Designing a minibinder against a DUF3768 protein

The target is a DUF3768 domain-containing protein from Roseobacteraceae.

Target sequence: MRFPEKRGEAQPIGGKRSTRPDRITTRRPEMAEVMDKTQVIAGQNDLVRTALADSQANREAKEKGIRFQFVWTPGVNAKLLQTGKIAQLATAIASFDGFTEDNDPYKQRDFFSTEVEGTKVFVKIDYYDRELRGGSEDPTDPAQTVRVITAMLPNEY

Starting binder sequence: GEILELGLNLVFELPGTGKIIEIDIDEEVYREDFENAESEEELKELFREAFEETVNSREDIKSSASPEYLEIVFLIMFLNLKSALR

In silico complex, binder last:
Amino acid sequence: MRFPEKRGEAQPIGGKRSTRPDRITTRRPEMAEVMDKTQVIAGQNDLVRTALADSQANREAKEKGIRFQFVWTPGVNAKLLQTGKIAQLATAIASFDGFTEDNDPYKQRDFFSTEVEGTKVFVKIDYYDRELRGGSEDPTDPAQTVRVITAMLPNEY
Amino acid sequence: GEILELGLNLVFELPGTGKIIEIDIDEEVYREDFENAESEEELKELFREAFEETVNSREDIKSSASPEYLEIVFLIMFLNLKSALR
């Protein structure tokens, strides 16, 4: 099982050609644009998972047009949902604040591990297009993105 | 500040269906009932009535979601309602 370092897509453009040094200023805008998108993605992820337990966050997500789904694996269903612990699961997801540089090196805040009533749970947010046929081409754009929050046991990852 | 909206909306996808479902409970219809509830138990009963009335009017939800998943959706939305009324 591989977490922060494997979750962080490098998002490298594959060593694309940068034009030679005759345009140094151009490289700075590209770095700034990448950081802006990361902050937007992380903020949207925080908003949708907070919405699982907080009505203001839910309303804000709706106002911003941010679509999300909450799904769970058979293991989570058996250990937590069928035993009546959905409120604790939703609250743990919504209130998680344990992101660090080690476990979230790309700062997208889209994968973490938490514990609910003694059960370890992995939580992952994925960005799909609206037809759910593949990944969103721009996760910052709510009009073309559906976020899927998945709760799973470590052996189901 | 004052909370003017209860936020009684949840968008979800049922595992294995690929369908996105939205449940939106009409706050204008139910707000006074929820705000005047005298206990968490009464609030939960009132909210279950509102939830069931909303879901029972939606054939796409009833044909797509198992009773077990709908109970989970209900409990998540109830957690949101309690948050709004604090």

Every structure and outcome here comes from a computer prediction, and none was measured at the bench.

True or false: a binder with the swaps E5H, F12K and L75A would be predicted to outperform the starting design. True, and it becomes the working design. On the binder's first strand, Glu5 lay against target Arg59, whereas His5 rests on target Lys62 in a shifted pose. Loop residue Phe12 only grazed target Phe68, and Lys12 makes no lasting contact. In the fourth helix, Ala75 keeps little of the packing that Leu75 had with target Ile86. Binder Ser83 gains a hydrogen bond to target Asp54, while binder Asn9 lets go of target Asn58 and Lys62. These mixed changes do not single out a cause.

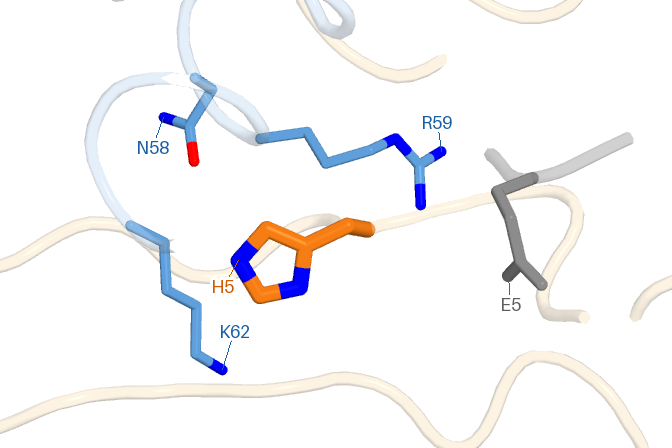
E5H near target Asn58, Arg59 and Lys62, with the old binder laid onto the new pose, the old side chain gray, the new one orange and target residues blue. Dashes in these pictures mark polar contacts in a single prediction; only those that persist from model to model count as bonds in the text.

Hypothetically, would E2G, A75G and N80L make predicted binding worse or better? Better, so the swaps are carried forward. Binder positions 2 and 75 stay on the fringe, brushing target Arg59 and Ile86 respectively. In the fourth helix, Asn80 hydrogen-bonded to the target backbone at Ala51, Leu52 and Ser55; Leu80 instead packs against target Leu52, Ala53, Asp54 and Asn58. Binder His5 gains a backbone hydrogen bond to target Asn58, and binder Ser83 moves its hydrogen bond from target Asp54 to Ser55. Burying a greasy side chain beside a leucine and an alanine is a plausible benefit, but N80L is not tested alone.

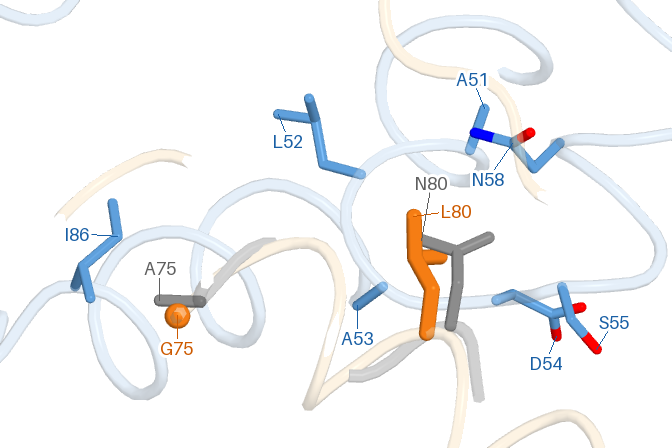
N80L and A75G, with target Ala51 through Ser55, Asn58 and Ile86.

Can I order L6F with I72Q without worrying about losing binding? Yes, binding is predicted to improve, and both swaps join the working design. On the first strand, Leu6 hardly reached target Leu52 and Phe68, while the larger Phe6 packs against target Phe70. In the fourth helix, Gln72 preserves the packing of Ile72 against target Trp72, Leu81 and Ile86, and its amide adds a hydrogen bond to the Leu81 backbone. Binder Glu68 also picks up a hydrogen bond to target Asn77. Either swap, or both, could account for the gain.

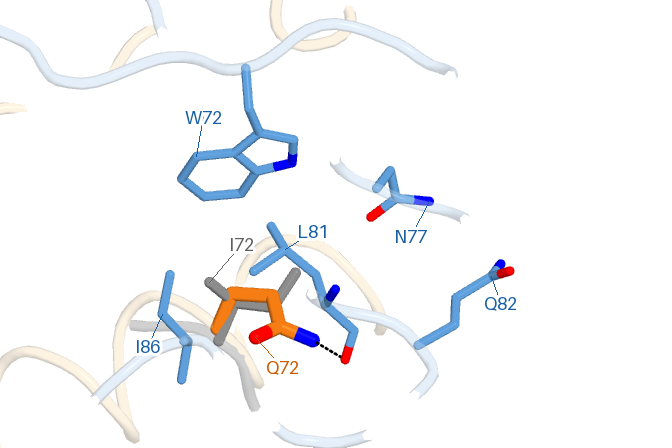
I72Q among target Trp72, Asn77, Leu81, Gln82 and Ile86.

True or false: the variant with L8F and E68L would beat the working design in predicted binding. False, the two roughly tie, and the working design stays. Binder Leu8, on the first strand, made a backbone hydrogen bond to target Gln69, which Phe8 only skims. Binder Glu68, in the fourth helix, hydrogen-bonded to target Asn77 and Gln82, and Leu68 has no stable partner. The contacts do not explain why these losses cost so little, but the bonds appear dispensable here.

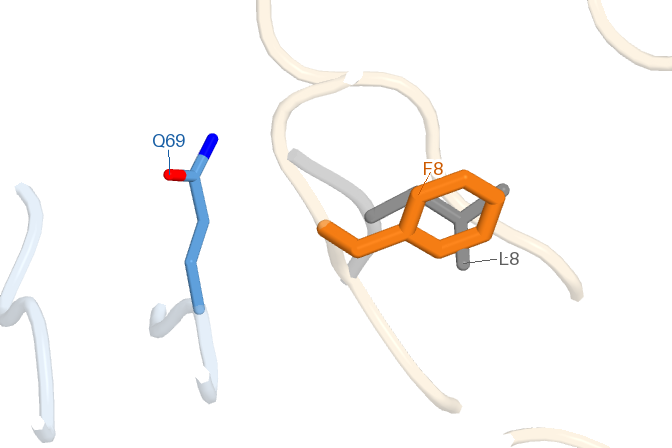
L8F beside target Gln69.

Would I20F, in principle, weaken or strengthen modelled binding? It strengthens it, and Phe20 enters the working design. In a binder loop, Ile20 lay against target Arg130, Leu132 and Val146. Phe20 keeps Val146 but turns to target Arg67 and Gln69, while binder Glu22 loses its salt bridge to Arg67. This lone swap earns the credit, probably because a flat ring covers the long arginine and glutamine side chains well.

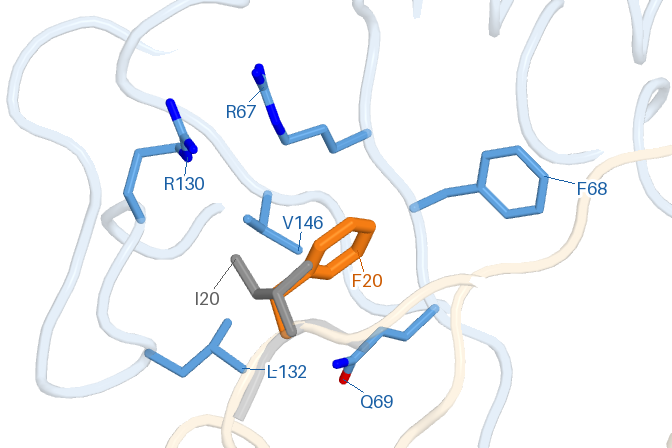
I20F with target Arg67, Phe68, Gln69, Arg130, Leu132 and Val146.

Can I order G1D, F6P and G75S and expect binding to hold? No, predicted binding falls sharply, so they are left behind. Binder Gly1 made a backbone hydrogen bond to target Arg59, Phe6 packed against target Phe70, and Gly75 just brushed target Ile86. The variant has no reliable placement, so its new contacts are unknown. Proline is a natural suspect, since it removes the ring and lacks the backbone NH that strands use for pairing, but the other swaps may contribute.

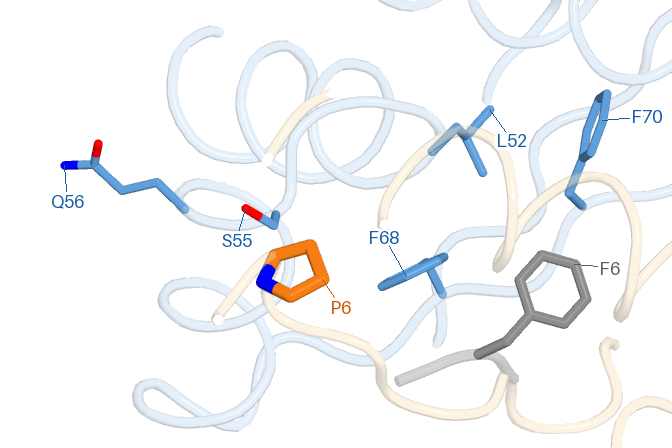
F6P laid onto the earlier design's pose, near target Leu52, Ser55, Gln56, Phe68 and Phe70.

True or false: F6Q with K19N would give a better predicted binder than the working design. False, it does far worse and is dropped. Binder Lys19, in a loop, had only a glancing contact with target Leu132, whereas Phe6 was seated on target Phe70. Again no trustworthy pose emerges. Glutamine suits a strand better than proline does, so the two results together suggest that the hydrophobic side chain at position 6 matters, although neither isolates it.

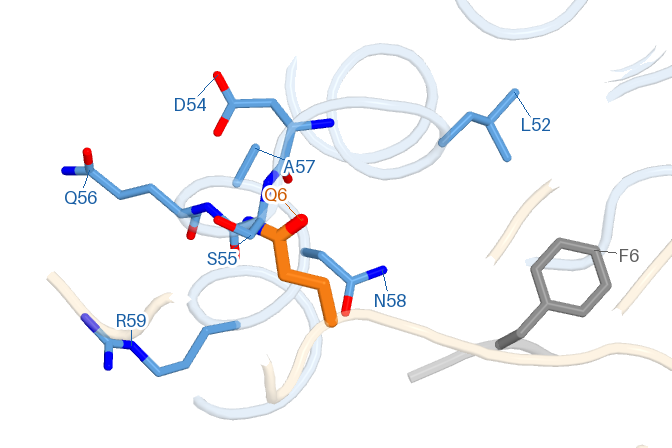
F6Q laid onto the earlier design's pose, near target Leu52 and Asp54 through Arg59.

Hypothetically, would E68K leave the binder worse or better at holding the target? Much worse, by prediction, and Glu68 stays. It hydrogen-bonded to target Gln82, while Lys68 scarcely meets Asn77 and Gln82. Farther along the same helix, binder Ser83 stops packing against target Asp54 and Ser55. Leucine at 68 was tolerated earlier, alongside L8F, so the lost bond alone is an unlikely explanation. The positive charge may be the trouble, though the contacts show no direct repulsion.

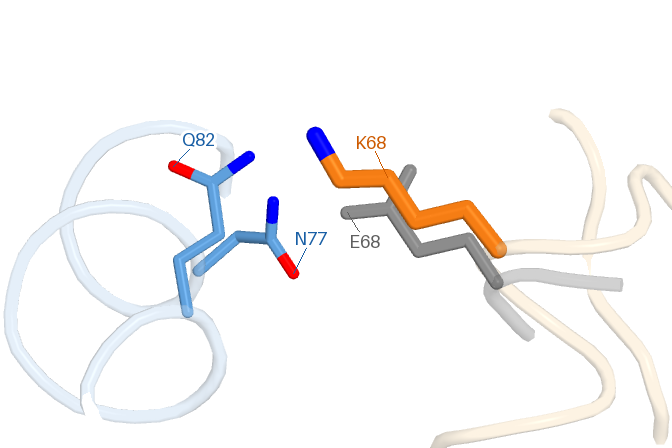
E68K beside target Asn77 and Gln82.

Is it safe for binding to order H5E, E45D and E68K together? No, a large drop is predicted, and the working design stands. Binder His5 packed against target Lys62 and Phe68 and made a backbone hydrogen bond to Asn58; Glu5 merely grazes target Arg59. Lys68 loses the bond to target Gln82, and position 45, in the second helix, has no steady contact either way. The pose shifts: binder Gly7 and Leu8 find target Asn58 and Phe68, but binder Phe6 leaves target Phe70, and Leu8 and Asn9 lose their hydrogen bonds to target Gln69. Since E68K is harmful alone, this step cannot establish the cost of H5E.

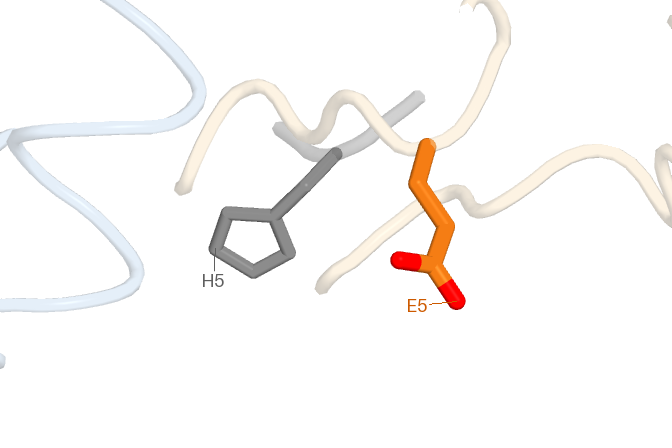
H5E with the old binder laid onto the new pose and no target residue close enough to be drawn.

True or false: H5E by itself would be expected to outperform the working design. False, it underperforms by a wide margin, and His5 is kept. Binder Glu5 still lies against target Lys62 but loses Phe68 and the backbone bond to Asn58. As the pose moves, binder Phe6 leaves target Phe70, binder Leu8 loses its bond to target Gln69, and binder Val11 replaces Asn9 against target Val71. An acid beside a lysine looks attractive, yet the histidine ring seems more useful, probably because it also rests on Phe68 and holds the strand in place.

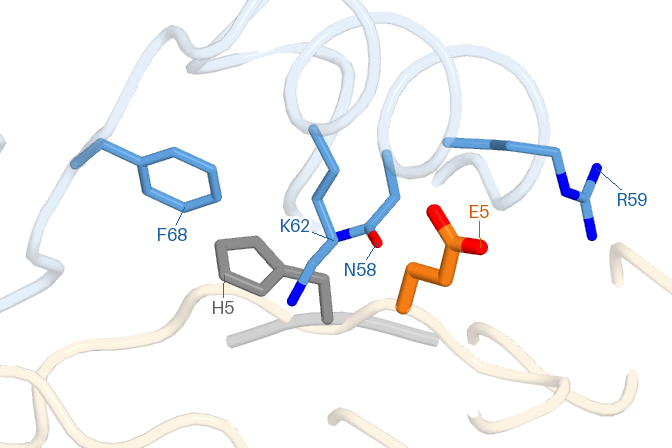
H5E with target Asn58, Arg59, Lys62 and Phe68.

Would H5E paired with S66Y make computed binding worse or better? Far worse, and neither is adopted. Binder Ser66 is a loop residue with no regular target contact, and the variant cannot be placed with confidence. Losing the hold of His5 on target Asn58, Lys62 and Phe68 could be enough to explain this. Tyr66 offers no rescue, and its own effect is unknown.

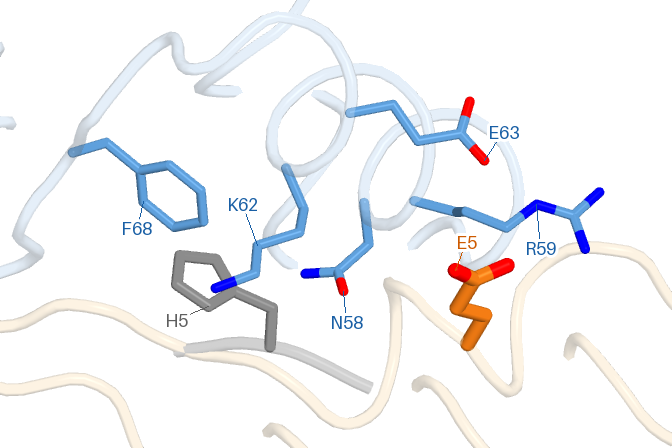
H5E laid onto the earlier design's pose, near target Asn58, Arg59, Lys62, Glu63 and Phe68.

Can I order just H5E and E68K without giving up binding? No, binding is expected to drop steeply, so the working design is unchanged. Neither Glu5 nor Lys68 keeps a steady target contact. In the shifted pose, binder Phe6 again leaves target Phe70, and binder Leu8 and Asn9 lose their hydrogen bonds to target Gln69. The two swaps change charge in opposite directions, but they sit at separate sites and do not compensate for each other.

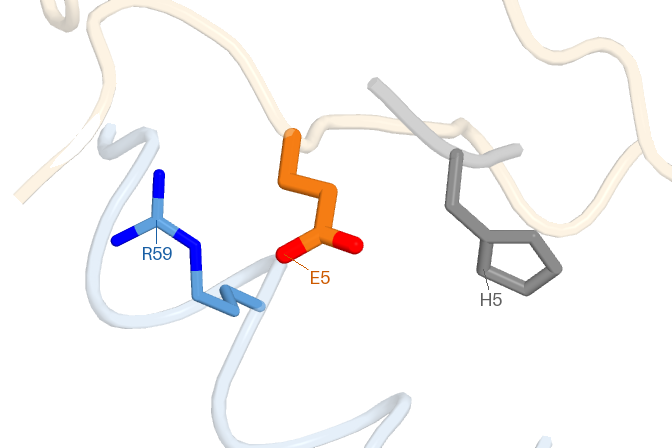
H5E near target Arg59, with the old binder laid onto the new pose.

True or false: L8N would improve on the working design's predicted binding. False, it is worse, and Leu8 remains. Binder Asn8 trades the backbone hydrogen bond to target Gln69 for packing against target Phe70 and a hydrogen bond to its backbone. The pose shifts, separating binder His5 from target Phe68 and Phe6 from target Phe70, and breaking the bond from Asn9 to target Gln69. Phe8 also lacked the Gln69 bond yet tied in the earlier pair, so the likelier problem is that asparagine's new contacts pull the strand out of position.

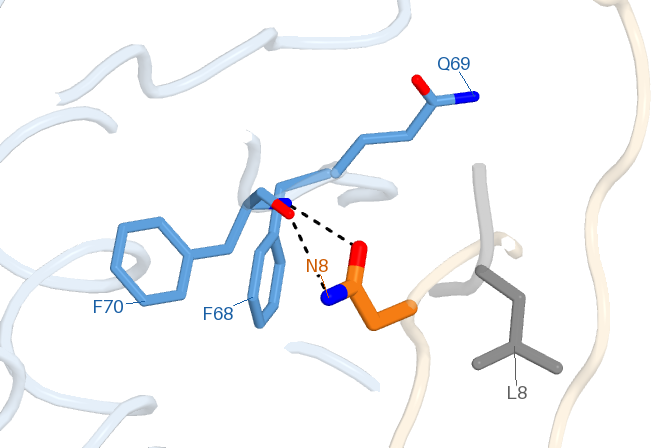
L8N beside target Phe68, Gln69 and Phe70.

Suppose the binder took E22F, Q72L and A84G: would predicted binding be worse or better? Much worse, with no dependable pose, so all are discarded. Binder Glu22, on the second strand, formed a salt bridge with target Lys62, which phenylalanine cannot do. Leucine at 72 cannot repeat the side-chain hydrogen bond to target Leu81, though the starting design had a pose with isoleucine there. Ala84 made a backbone hydrogen bond to target Ser55, and glycine may loosen that end of the helix. The blame cannot be divided among them.

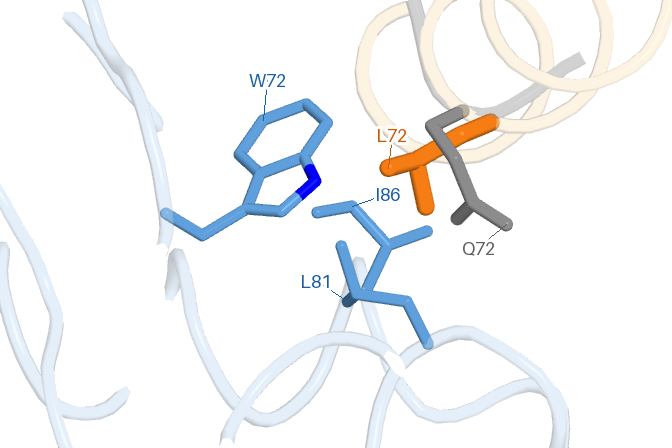
Q72L laid onto the earlier design's pose, with target Trp72, Leu81 and Ile86.

Can I order F20Y and I76Y with no worry about binding? No, predicted binding is far poorer, and neither swap is kept. Binder Phe20 covered target Arg67, Gln69 and Val146, and Ile76, in the fourth helix, nestled against target Phe70 and Ile86. With no credible pose for the variant, the reason is an inference. Tyrosine adds only a hydroxyl at 20, but at 76 it brings both bulk and polarity to a hydrophobic site, making crowding there the stronger suspect.

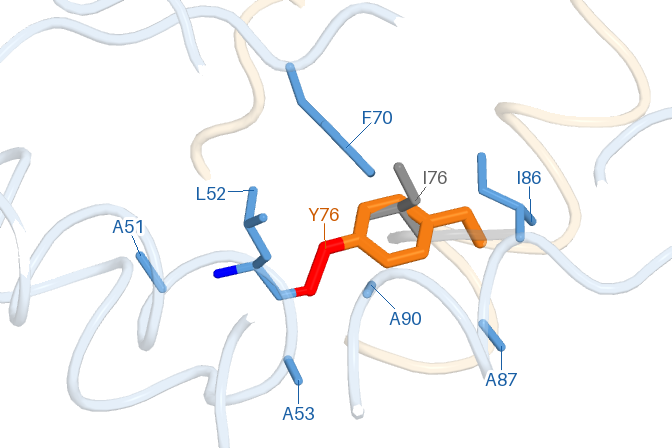
I76Y with target Ala51, Leu52, Ala53, Phe70, Ile86, Ala87 and Ala90.

True or false: L8F, Y69H and L79A together would be modelled as outperforming the working design. False, they fall far short and are rejected. Binder Phe8 only skims target Gln69 and Phe70. In the fourth helix, Tyr69 packed against target Trp72, and Leu79 against target Ala53 and Ala87; the smaller His69 and Ala79 keep none of this. Binder His5, Leu80 and Ser83 also lose their packing with target Phe68, Leu52 and Asp54 respectively, and a regained salt bridge from binder Glu22 to target Arg67 does not make up for it. Since L8F appeared in a tie earlier, the lost helix packing is the more probable cause.

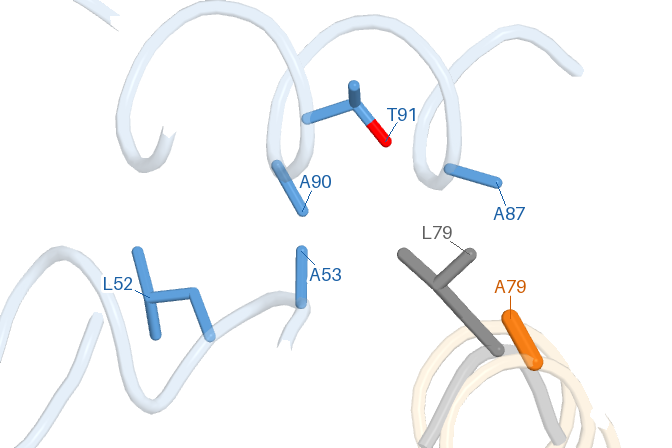
L79A with target Leu52, Ala53, Ala87, Ala90 and Thr91.

The best design overall is the one reached with I20F. It differs from the start by E2G, E5H, L6F, F12K, I20F, I72Q, L75G and N80L, has a confidently modelled interface, and is predicted to bind far better.

Final binder sequence: GGILHFGLNLVKELPGTGKFIEIDIDEEVYREDFENAESEEELKELFREAFEETVNSREDIKSSASPEYLEQVFGIMFLLLKSALR

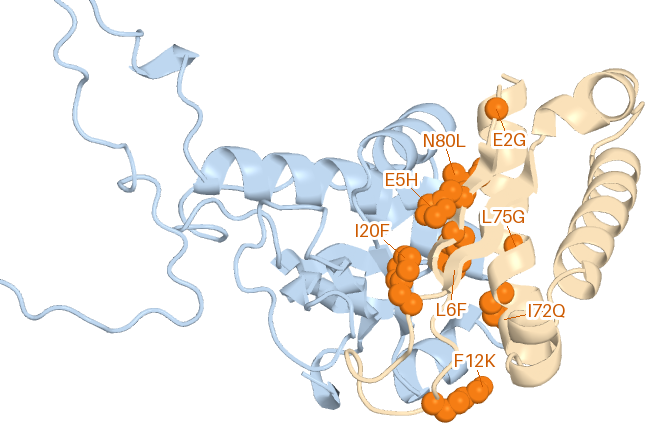
The whole final complex, with the target pale blue, the binder pale orange and side chains that differ from the start as orange spheres.

For this target, the predictions favor a binder strand and helix that meet around target Phe70. On the strand, they favor histidine at 5 against target Lys62 and Phe68, phenylalanine at 6 against Phe70, and a hydrophobic residue at 8, with Leu8 and Asn9 bonding to target Gln69. Nearby, they favor phenylalanine at 20 over target Arg67, Gln69 and Val146, and the best design has acids at 22 and 24 paired with target Lys62.

Along the helix, the favored pattern is tyrosine at 69 on target Trp72, glutamine at 72 reaching the backbone of target Leu81, a compact hydrophobe at 76, and leucines at 79 and 80 around target Ala53. Binder Ser83 and Ala84 hydrogen-bond to target Ser55, and position 75 can be small.

The clearest things to avoid, each tested alone, are glutamate at 5, lysine at 68 and asparagine at 8. With less certainty, because the swaps came in groups, the predictions also disfavor proline or glutamine at 6, tyrosine at 76 and smaller side chains at 69 and 79.